# Reworking a nanobody interface on a charged, helical face of a DUF306 domain-containing protein

The target is a DUF306 domain-containing protein from Erythrobacter, possibly one domain of a longer chain. The site studied here lies on helices and poses a mixed problem: acidic and basic side chains crowd around small greasy patches. A binder must pair each charge with its opposite while keeping nonpolar surface against nonpolar surface. Every structure and every change in binding described below was computed, not measured, and whether any of these designs really binds is unknown.

Target sequence: MIGIAFLTLSAAAPPPFPSLAPSPTLEPEVENEIVVIGRQLRDWRGSWKLKDGAVVCKTRKSTGDKDIDAIGCDAMTSCMTPLVPEFVALEQMDLSRREMGNRLNAVLEQGNVGQCTFSRREEGIEALAAARRGDGS

Starting nanobody sequence: QVQLQESGGGLVQAGGSLRLSCKASGITVESYHMTWYRQAPGKERELVALINVIDEIFTVDSVKGRFTISRDNVQNTVYLEMNNLKPEDTAVYYCNAKRFGRSVEYWGQGTQVTVSS

Predicted complex (target, then binder):
């Protein structure tokens, strides 16, 4: 369990600024940007294929923001790249279209691609929001 | 101060329904990975359902089709609609809010759900 911990400075630094008349913090701006990016990414659609031994992703329905579109494709490619050996093996088996589809789905399910893309997209949203609104490198 | 306040628990007969609420203050639920967990006596806490910042939903197999997670961004509240309740659903249900990038996590105090046979 990870709780909120205030870093207390033991080296006698001045006390943290009290919030009696608080200025807007970077966290509220980052929080708002996470919402904005999340709403836009909900509309993103992408596809993938194997080309020359690599997963290639293409945006099919853009959010209108190329950095947000990249979150979609980066999650897809990063989660599928470890499965490339299995994709290559299937490609070589001369399967019918139906058999290929069934086997690909099984590979994706065994590889937990859905859960992987869940996490990667959330991480990408948070990173982009921080880069656009935050200074917390 | 961040607070997650669960409500809506209680005693219900098998086959009945309950709707749990998790009202948040100090955070915007739409910007968090929101999860319902439950813990039965003597068992480990387990995930029940989640909704994330892009409205993706996951529900564990044991409750799929019976439980539905949702979020009301205006009320800043996450819900768990529980239908066709079974005695094995008896547990304390907890609301959880998490962000991955900063390892931030908040927990509610829980609400008891008791399903009698």
């Amino acid at each position: 369990m990870i709780g909120i911990a205030f870093l207390t400075l033991s080296a006698a630094a001045p006390p943290p600024f009290p919030s009696l008349a608080p200025s807007p913090t970077l966290e509220p701006e980052v929080e708002n940007e996470i919402v904005v990016i999340g709403r836009q990414l909900r509309d993103w659609r992408g596809s993938w294929k194997l080309k020359d031994g690599a997963v290639v992703c293409k945006t099919r329905k853009s959010t209108g923001d190329k950095d947000i579109d990249a979150i979609g494709c980066d999650a897809m490619t990063s989660c599928m790249t470890p499965l490339v050996p299995e994709f290559v093996a299937l490609e070589q088996m001369d399967l019918s279209r139906r058999e290929m589809g069934n086997r690909l789905n099984a590979v994706l399910e065994q590889g937990n691609v859905g859960q992987c893309t869940f996490s990667r997209r959330e991480e990408g949203i948070e990173a982009l929001a921080a880069a656009r609104r935050g200074d917390g490198s | 101060q961040v607070q997650l306040q669960e409500s809506g628990g209680g005693l219900v007969q098998a086959g009945g329904s309950l709707r749990l609420s998790c009202k948040a203050s100090g955070i915007t639920v739409e910007s968090y990975h929101m999860t319902w967990y439950r813990q039965a006596p003597g068992k480990e806490r387990e995930l029940v359902a989640l909704i994330n910042v892009i409205d993706e939903i996951f529900t564990v197999d044991s409750v799929k089709g019976r439980f539905t997670i949702s979020r009301d961004n205006v009320q800043n509240t996450v819900y768990l609609e529980m239908n066709n309740l079974k005695p094995e659903d008896t547990a304390v249900y907890y609301c959880n809010a998490k962000r991955f990038g900063r390892s931030v996590e908040y927990w509610g105090q829980g609400t008891q759900v008791t399903v009698s046979s």

On the target, the acids are mainly Glu31, Glu122, Glu123 and Glu126, the bases Arg39, Arg42 and Arg121, and the greasy residues Ile34, Val35, Leu41, Phe118 and Ile125. In the starting model, the nanobody's CDR1 and CDR2 covered much of this surface, and CDR3 reached Glu31 and Glu126. The starting design was the first running best.

## Round 1: Ser31→Tyr and Ile54→Val

This round joined two swaps. In CDR1, the binder's Ser31 hydrogen-bonded to the target's Glu31 and packed against Ile34. In CDR2, its Ile54 sat against the target's Gly38, Leu41 and Arg121. The sequence containing Ser31→Tyr and Ile54→Val was predicted to bind the target far more loosely, so the running best stayed. The model gave no trustworthy placement for either new side chain. Tyrosine is much bulkier than serine and may have crowded the site, but the two swaps were not separated.

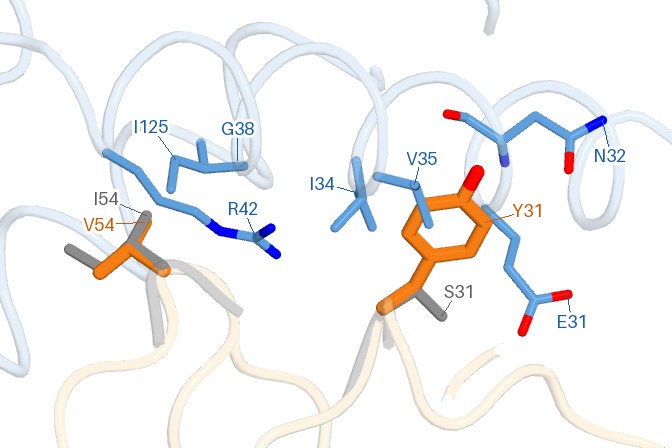
Ser31→Tyr and Ile54→Val laid onto the earlier design's pose (old side chains gray, new ones orange, target residues blue), with the target's Glu31, Asn32, Ile34, Val35, Gly38, Arg42 and Ile125. The close-ups each come from a single predicted structure, whose polar contacts are dashed; the text counts only contacts that most of the models share.

## Round 2: Ile54→Gln

Position 54 was changed alone, from the isoleucine that packed on the target's Gly38, Leu41 and Arg121. Here Ile54→Gln lowered predicted binding by a wide margin, and it was not kept. Gln54 still touched Gly38 and Leu41 and added Ile125, but the pose moved. The binder's Thr28 lost its contacts with the target's Glu31, and its Glu30 lost the salt bridge with Arg42. A likely reason is that a polar amide suits this greasy contact poorly.

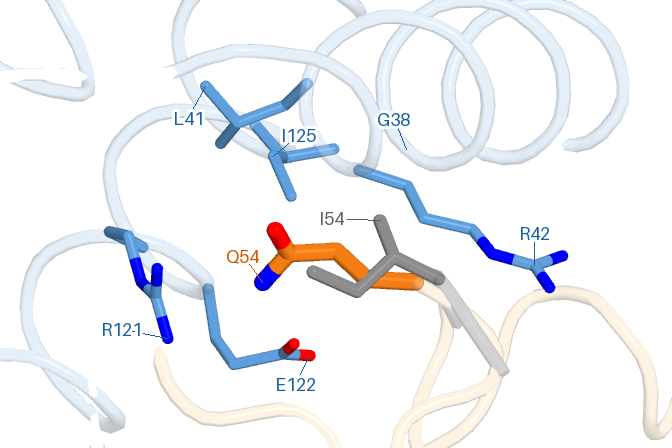
Ile54→Gln in its new pose with the old binder laid over it, beside the target's Gly38, Leu41, Arg42, Arg121, Glu122 and Ile125.

## Round 3: Thr28→Ser

The binder's Thr28, in CDR1, hydrogen-bonded to the target's Glu31 through its backbone and packed against the same residue. Logged Thr28→Ser. Predicted affinity for the target: worsened, though not drastically, so the running best stood. Ser28 kept both contacts while the pose shifted. Serine lacks threonine's methyl group, but the listed contacts do not explain the loss.

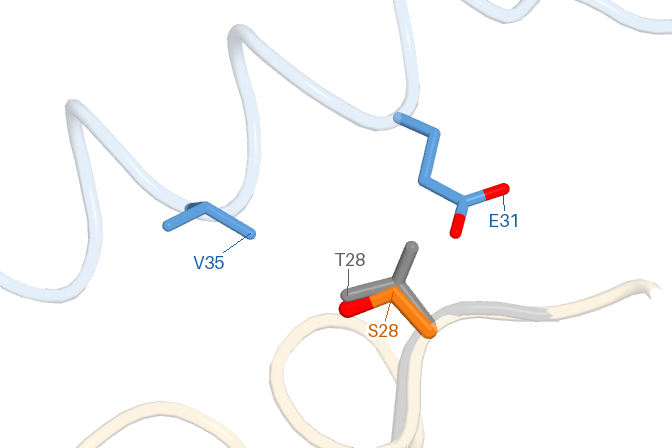
Thr28→Ser in its new pose with the old binder laid over it, near the target's Glu31 and Val35.

## Round 4: Ile54→Trp and Phe100→Arg

Ile54 again contacted the target's Gly38, Leu41 and Arg121, while the binder's Phe100, in CDR3, packed on Glu122 and made a backbone hydrogen bond to Glu126. Flag on Ile54→Trp with Phe100→Arg: a large predicted affinity loss, and both swaps were dropped. No dependable pose emerged for either residue. Tryptophan may simply be too large for the space isoleucine filled, although the arginine could equally be at fault.

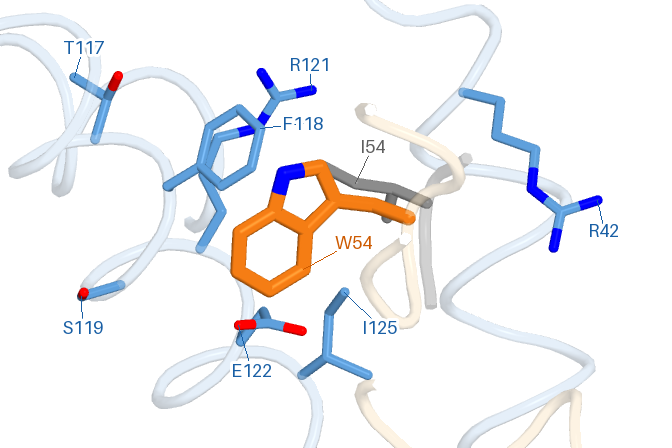
Ile54→Trp laid onto the earlier design's pose, with the target's Arg42, Thr117, Phe118, Ser119, Arg121, Glu122 and Ile125.

## Round 5: Arg99→Lys and Ser103→Tyr

Both swaps fell in CDR3. The binder's Arg99 formed salt bridges with the target's Glu27 and Glu31 and packed on Ile34 and Glu126; Ser103 had no lasting contact. The sequence containing Arg99→Lys and Ser103→Tyr was predicted to bind the target more loosely, and the running best was unchanged. Lys99 packed on Leu26, Ile34 and Glu126 but made neither salt bridge. Tyr103 found nothing steady to touch, while the binder's Arg102 gained contact with Leu26. The missing salt bridges may account for the loss, but this pair alone could not show it.

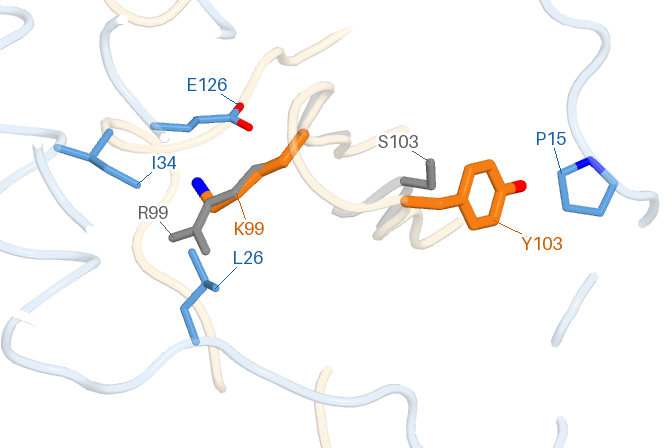
Arg99→Lys and Ser103→Tyr in the new pose with the old binder laid over it, by the target's Pro15, Leu26, Ile34 and Glu126.

## Round 6: Val53→Lys

The binder's Val53, in CDR2, offered a backbone hydrogen bond to the target's Arg42. Here Val53→Lys lowered predicted binding severely, so valine stayed. The model could not place Lys53 with confidence. Putting a positive charge next to a target arginine probably introduced repulsion.

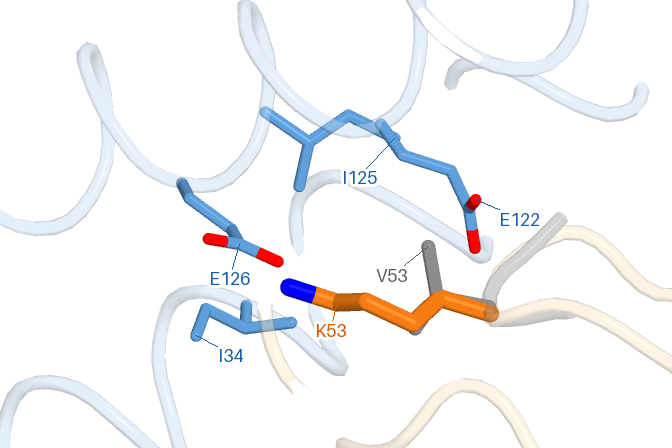
Val53→Lys laid onto the earlier design's pose, with the target's Ile34, Glu122, Ile125 and Glu126.

## Round 7: Arg99→Lys

This swap now stood alone, replacing the arginine that bridged to the target's Glu27 and Glu31. Logged Arg99→Lys. Predicted affinity for the target: worsened, and the running best held. Lys99 again packed on Leu26, Ile34 and Glu126 without a salt bridge, and the binder's Phe100 picked up Ser119 as the pose shifted. Lysine at this position was therefore enough for a predicted loss without Tyr103. Lysine carries the same charge as arginine, so the likelier cause is the lost pairing, not the charge itself.

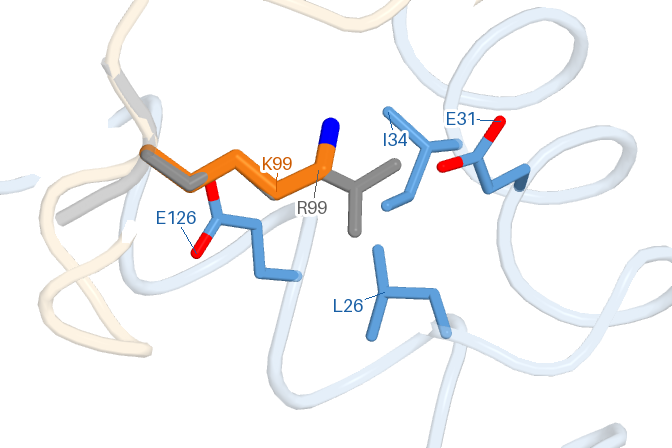
Arg99→Lys in its new pose with the old binder laid over it, near the target's Leu26, Glu31, Ile34 and Glu126.

## Round 8: Ile27→Val

The binder's Ile27, at the start of CDR1, made only marginal contact with the target's Glu31. Flag on Ile27→Val: a predicted no-op for affinity, and the running best was not replaced. Val27 had the same faint contact, despite a shift in pose. Two similar greasy side chains at the margin of the interface would be expected to behave alike.

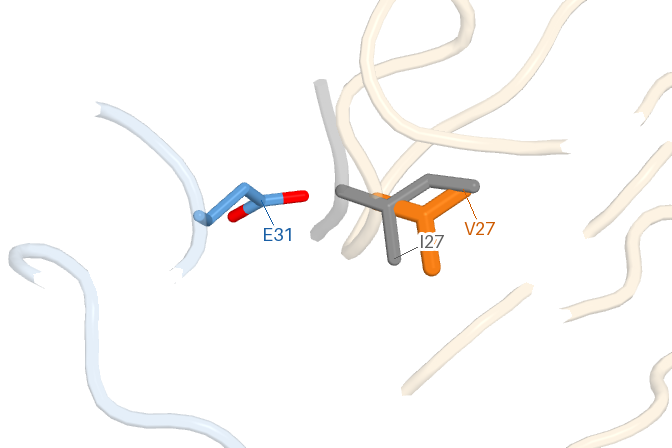
Ile27→Val beside the target's Glu31.

## Round 9: Tyr32→Asp and Glu105→Asp

The binder's Tyr32, in CDR1, lightly brushed the target's Glu27 and Glu31, and its Glu105, in CDR3, had no steady contact. The sequence containing Tyr32→Asp and Glu105→Asp was predicted to bind the target much more loosely, and neither swap was carried forward. Neither aspartate had a reliable pose. An acid at 32 would sit near two target glutamates, so repulsion is plausible, though the pair was not split.

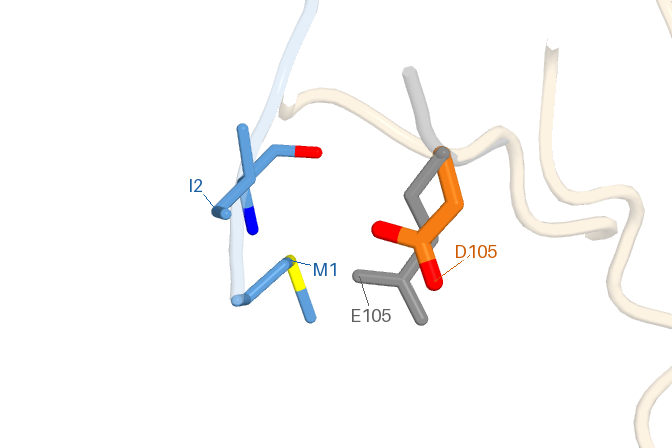
Glu105→Asp laid onto the earlier design's pose, with the target's Met1 and Ile2.

## Round 10: His33→Arg

The binder's His33, in CDR1, hydrogen-bonded to the target's Glu122 and packed against it. Here His33→Arg raised predicted binding plainly, and the variant became the running best. Arg33 formed a salt bridge with Glu122 and a hydrogen bond to Ser119. The pose shifted, and the binder's Asn52 gained a hydrogen bond to Glu122. The likely reason is that arginine brings a full positive charge to an acidic partner.

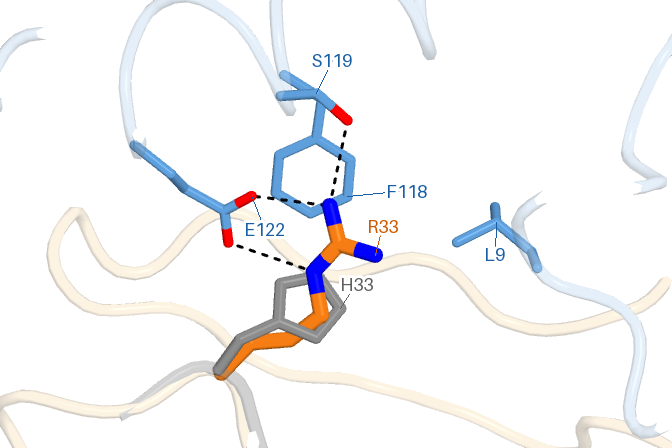
His33→Arg in its new pose with the old binder laid over it, near the target's Leu9, Phe118, Ser119 and Glu122.

## Round 11: Ile27→Ser and Ile54→Leu

With Arg33 in place, the binder's Ile27 still made only slight contact with the target's Glu31, while Ile54 packed on Gly38, Leu41, Arg42 and Arg121. Logged Ile27→Ser with Ile54→Leu. Predicted affinity for the target: improved, and both swaps joined the running best. Ser27 hydrogen-bonded to Glu31, though Ser31 lost its own bond there. Leu54 kept every earlier contact and added Ile125, and Val53 gained Gly38. Leucine's extra greasy contact may have helped, but this round did not divide the credit.

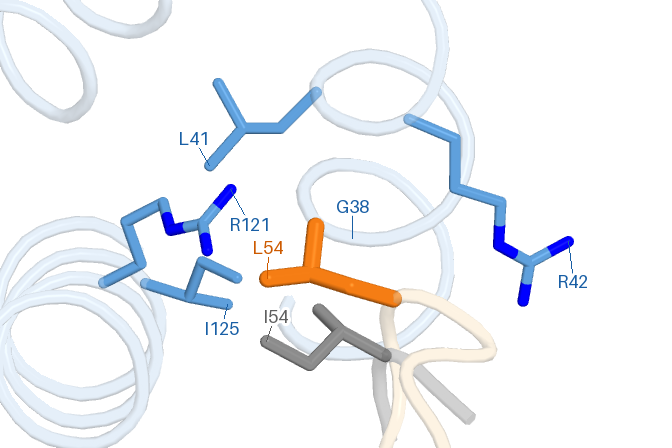
Ile54→Leu beside the target's Gly38, Leu41, Arg42, Arg121 and Ile125.

## Round 12: Thr28→Ser and Asn52→Lys

The binder's Thr28 held the target's Glu31 by a backbone hydrogen bond and packing, and its Asn52, in CDR2, packed on Glu122. Flag on Thr28→Ser with Asn52→Lys: a large predicted affinity loss, leaving the running best as it was. Neither residue could be placed reliably. Lysine near a glutamate might have been expected to help, so simple charge does not explain the result.

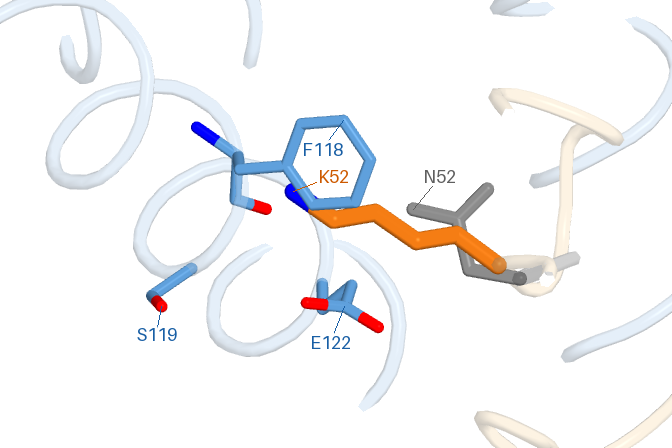
Asn52→Lys laid onto the earlier design's pose, with the target's Phe118, Ser119 and Glu122.

## Round 13: Ser27→Ile

This swap restored isoleucine where Ser27 hydrogen-bonded to the target's Glu31. The sequence containing Ser27→Ile was predicted to bind the target with about the same tightness, and the running best kept serine. Ile27 returned to a faint contact with Glu31. The hydrogen bond apparently adds little, which suggests that Leu54 supplied most of the gain in round 11.

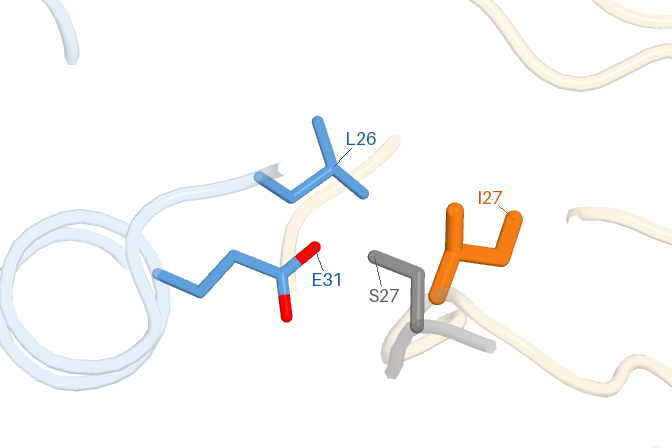
Ser27→Ile in its new pose with the old binder laid over it, by the target's Leu26 and Glu31.

## Round 14: Leu54→Arg

The binder's Leu54 packed on the target's Gly38, Leu41, Arg42, Arg121 and Ile125. Here Leu54→Arg lowered predicted binding drastically, and leucine was retained. Arg54 packed on Val35 and Gly38 and gained a salt bridge with Glu122, but lay close to the like-charged Arg42. The pose shifted, and the binder's Ser27 and Thr28 lost their contacts with Glu31. A charged side chain near an arginine, in place of a greasy one, probably cost more than the new salt bridge returned.

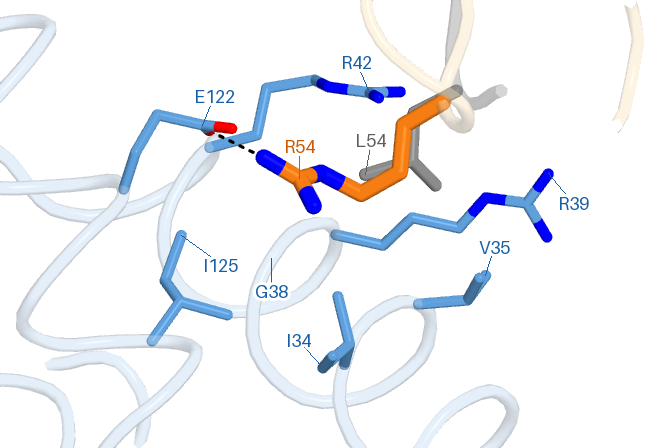
Leu54→Arg in its new pose with the old binder laid over it, near the target's Ile34, Val35, Gly38, Arg39, Arg42, Glu122 and Ile125.

## Round 15: Asp55→Asn and Arg99→Phe

The binder's Asp55, in CDR2, packed on and salt-bridged the target's Arg42; Arg99 bridged to Glu31 and packed on Ile34 and Glu126. Logged Asp55→Asn with Arg99→Phe. Predicted affinity for the target: worsened, so neither swap was kept. Asn55 still packed on Arg42, and Phe99 on Leu26, Ile34 and Glu126, but both salt bridges were gone. Arg33 also lost its hydrogen bond to Ser119. New contacts from the binder's Tyr32, Val104 and Trp107 did not make up the difference. Lost charge pairing is the likely cause, with the shares unknown.

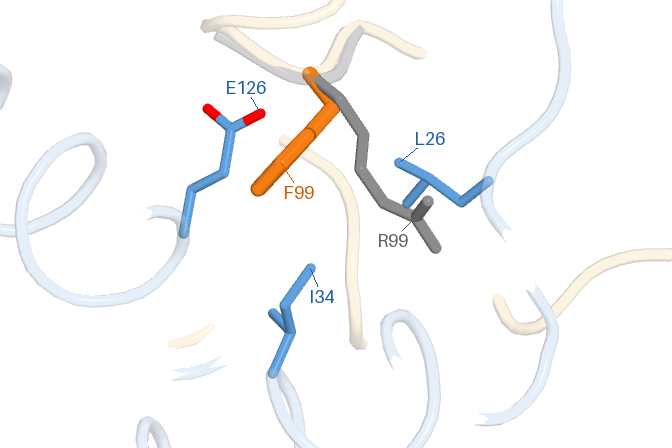
Arg99→Phe in its new pose with the old binder laid over it, by the target's Leu26, Ile34 and Glu126.

## Round 16: Glu30→Ser and Asn52→Phe

The binder's Glu30, in CDR1, packed on the target's Val35 and formed salt bridges with Arg39 and Arg42, while Asn52 packed on Glu122. Flag on Glu30→Ser with Asn52→Phe: a severe predicted affinity loss, and the running best was kept. Neither new residue had a credible pose. Serine cannot replace the acid's charge opposite two arginines, but the bulky phenylalanine may share the blame.

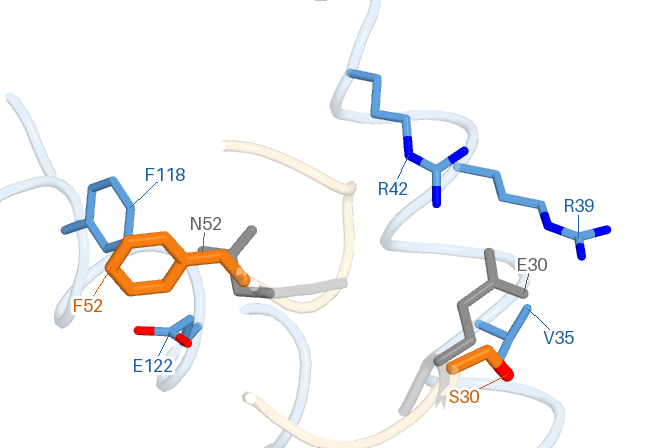
Glu30→Ser and Asn52→Phe laid onto the earlier design's pose, with the target's Val35, Arg39, Arg42, Phe118 and Glu122.

## Round 17: Ser31→Thr and Arg99→Thr

The binder's Ser31 packed on the target's Ile34, and Arg99 bridged to Glu31 and packed on Ile34 and Glu126. The sequence containing Ser31→Thr and Arg99→Thr was predicted to bind the target about as tightly as before, so the running best was not replaced. Thr31's side chain hydrogen-bonded to the backbone of Glu31 and packed on Glu31 and Ile34. Thr99 kept only a contact with Leu26, while the binder's Tyr32 gained Leu26 and a hydrogen bond to Glu31. These gains may have offset the lost salt bridge, but the pair does not prove it.

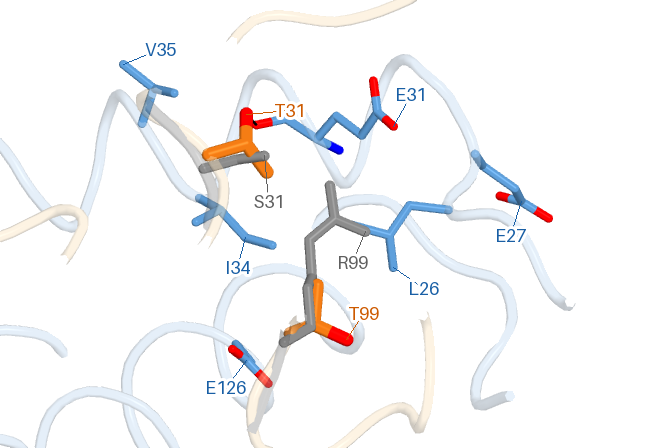
Ser31→Thr and Arg99→Thr beside the target's Leu26, Glu27, Glu31, Ile34, Val35 and Glu126.

## The overall best design

The overall best was the running best set in round 11, carrying Ile27→Ser, His33→Arg and Ile54→Leu. Its predicted binding was far stronger than the starting design's, and its modelled interface was confident.

Final nanobody sequence: QVQLQESGGGLVQAGGSLRLSCKASGSTVESYRMTWYRQAPGKERELVALINVLDEIFTVDSVKGRFTISRDNVQNTVYLEMNNLKPEDTAVYYCNAKRFGRSVEYWGQGTQVTVSS

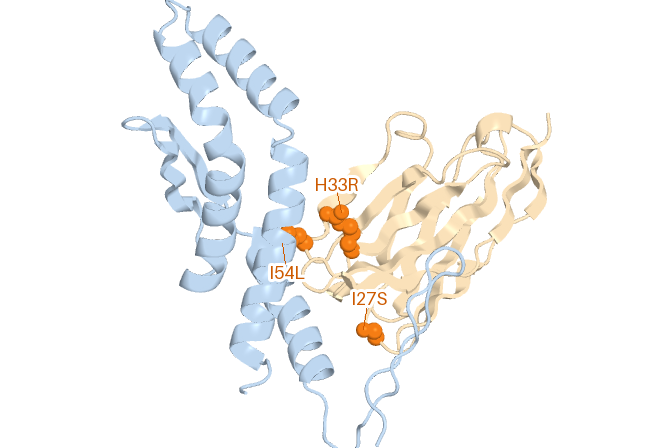
The whole final complex, with the target pale blue, the binder pale orange, and the side chains that differ from the start shown as orange spheres.

## What this target wants from a binder

The predictions favor a greasy, medium-sized side chain at binder position 54, against the target's Gly38, Leu41 and Ile125. Leucine looked best and isoleucine next. Glutamine and arginine each failed alone; valine and tryptophan failed only in company, so their verdicts are less certain.

At position 33, they favor arginine, which can pair with the target's Glu122. Around Arg39 and Arg42, the binder's acids at 30 and 55 look worth keeping, although each was tested only alongside another swap. Added positive charge there is best avoided, as positions 53 and 54 both suggest.

Position 99 is subtler. Arginine pairs with the target's Glu31, and lysine was a poor substitute, yet threonine was tolerated when Thr31 came with it. Threonine at 28 seems preferable to serine, for reasons the contacts leave open. Asparagine at 52 is the cautious choice, since both replacements failed, though never alone. Position 27 is permissive: isoleucine, valine and serine made little predicted difference. Finally, an acid at 32, near the target's Glu27 and Glu31, looks risky, though that too was seen only in a pair.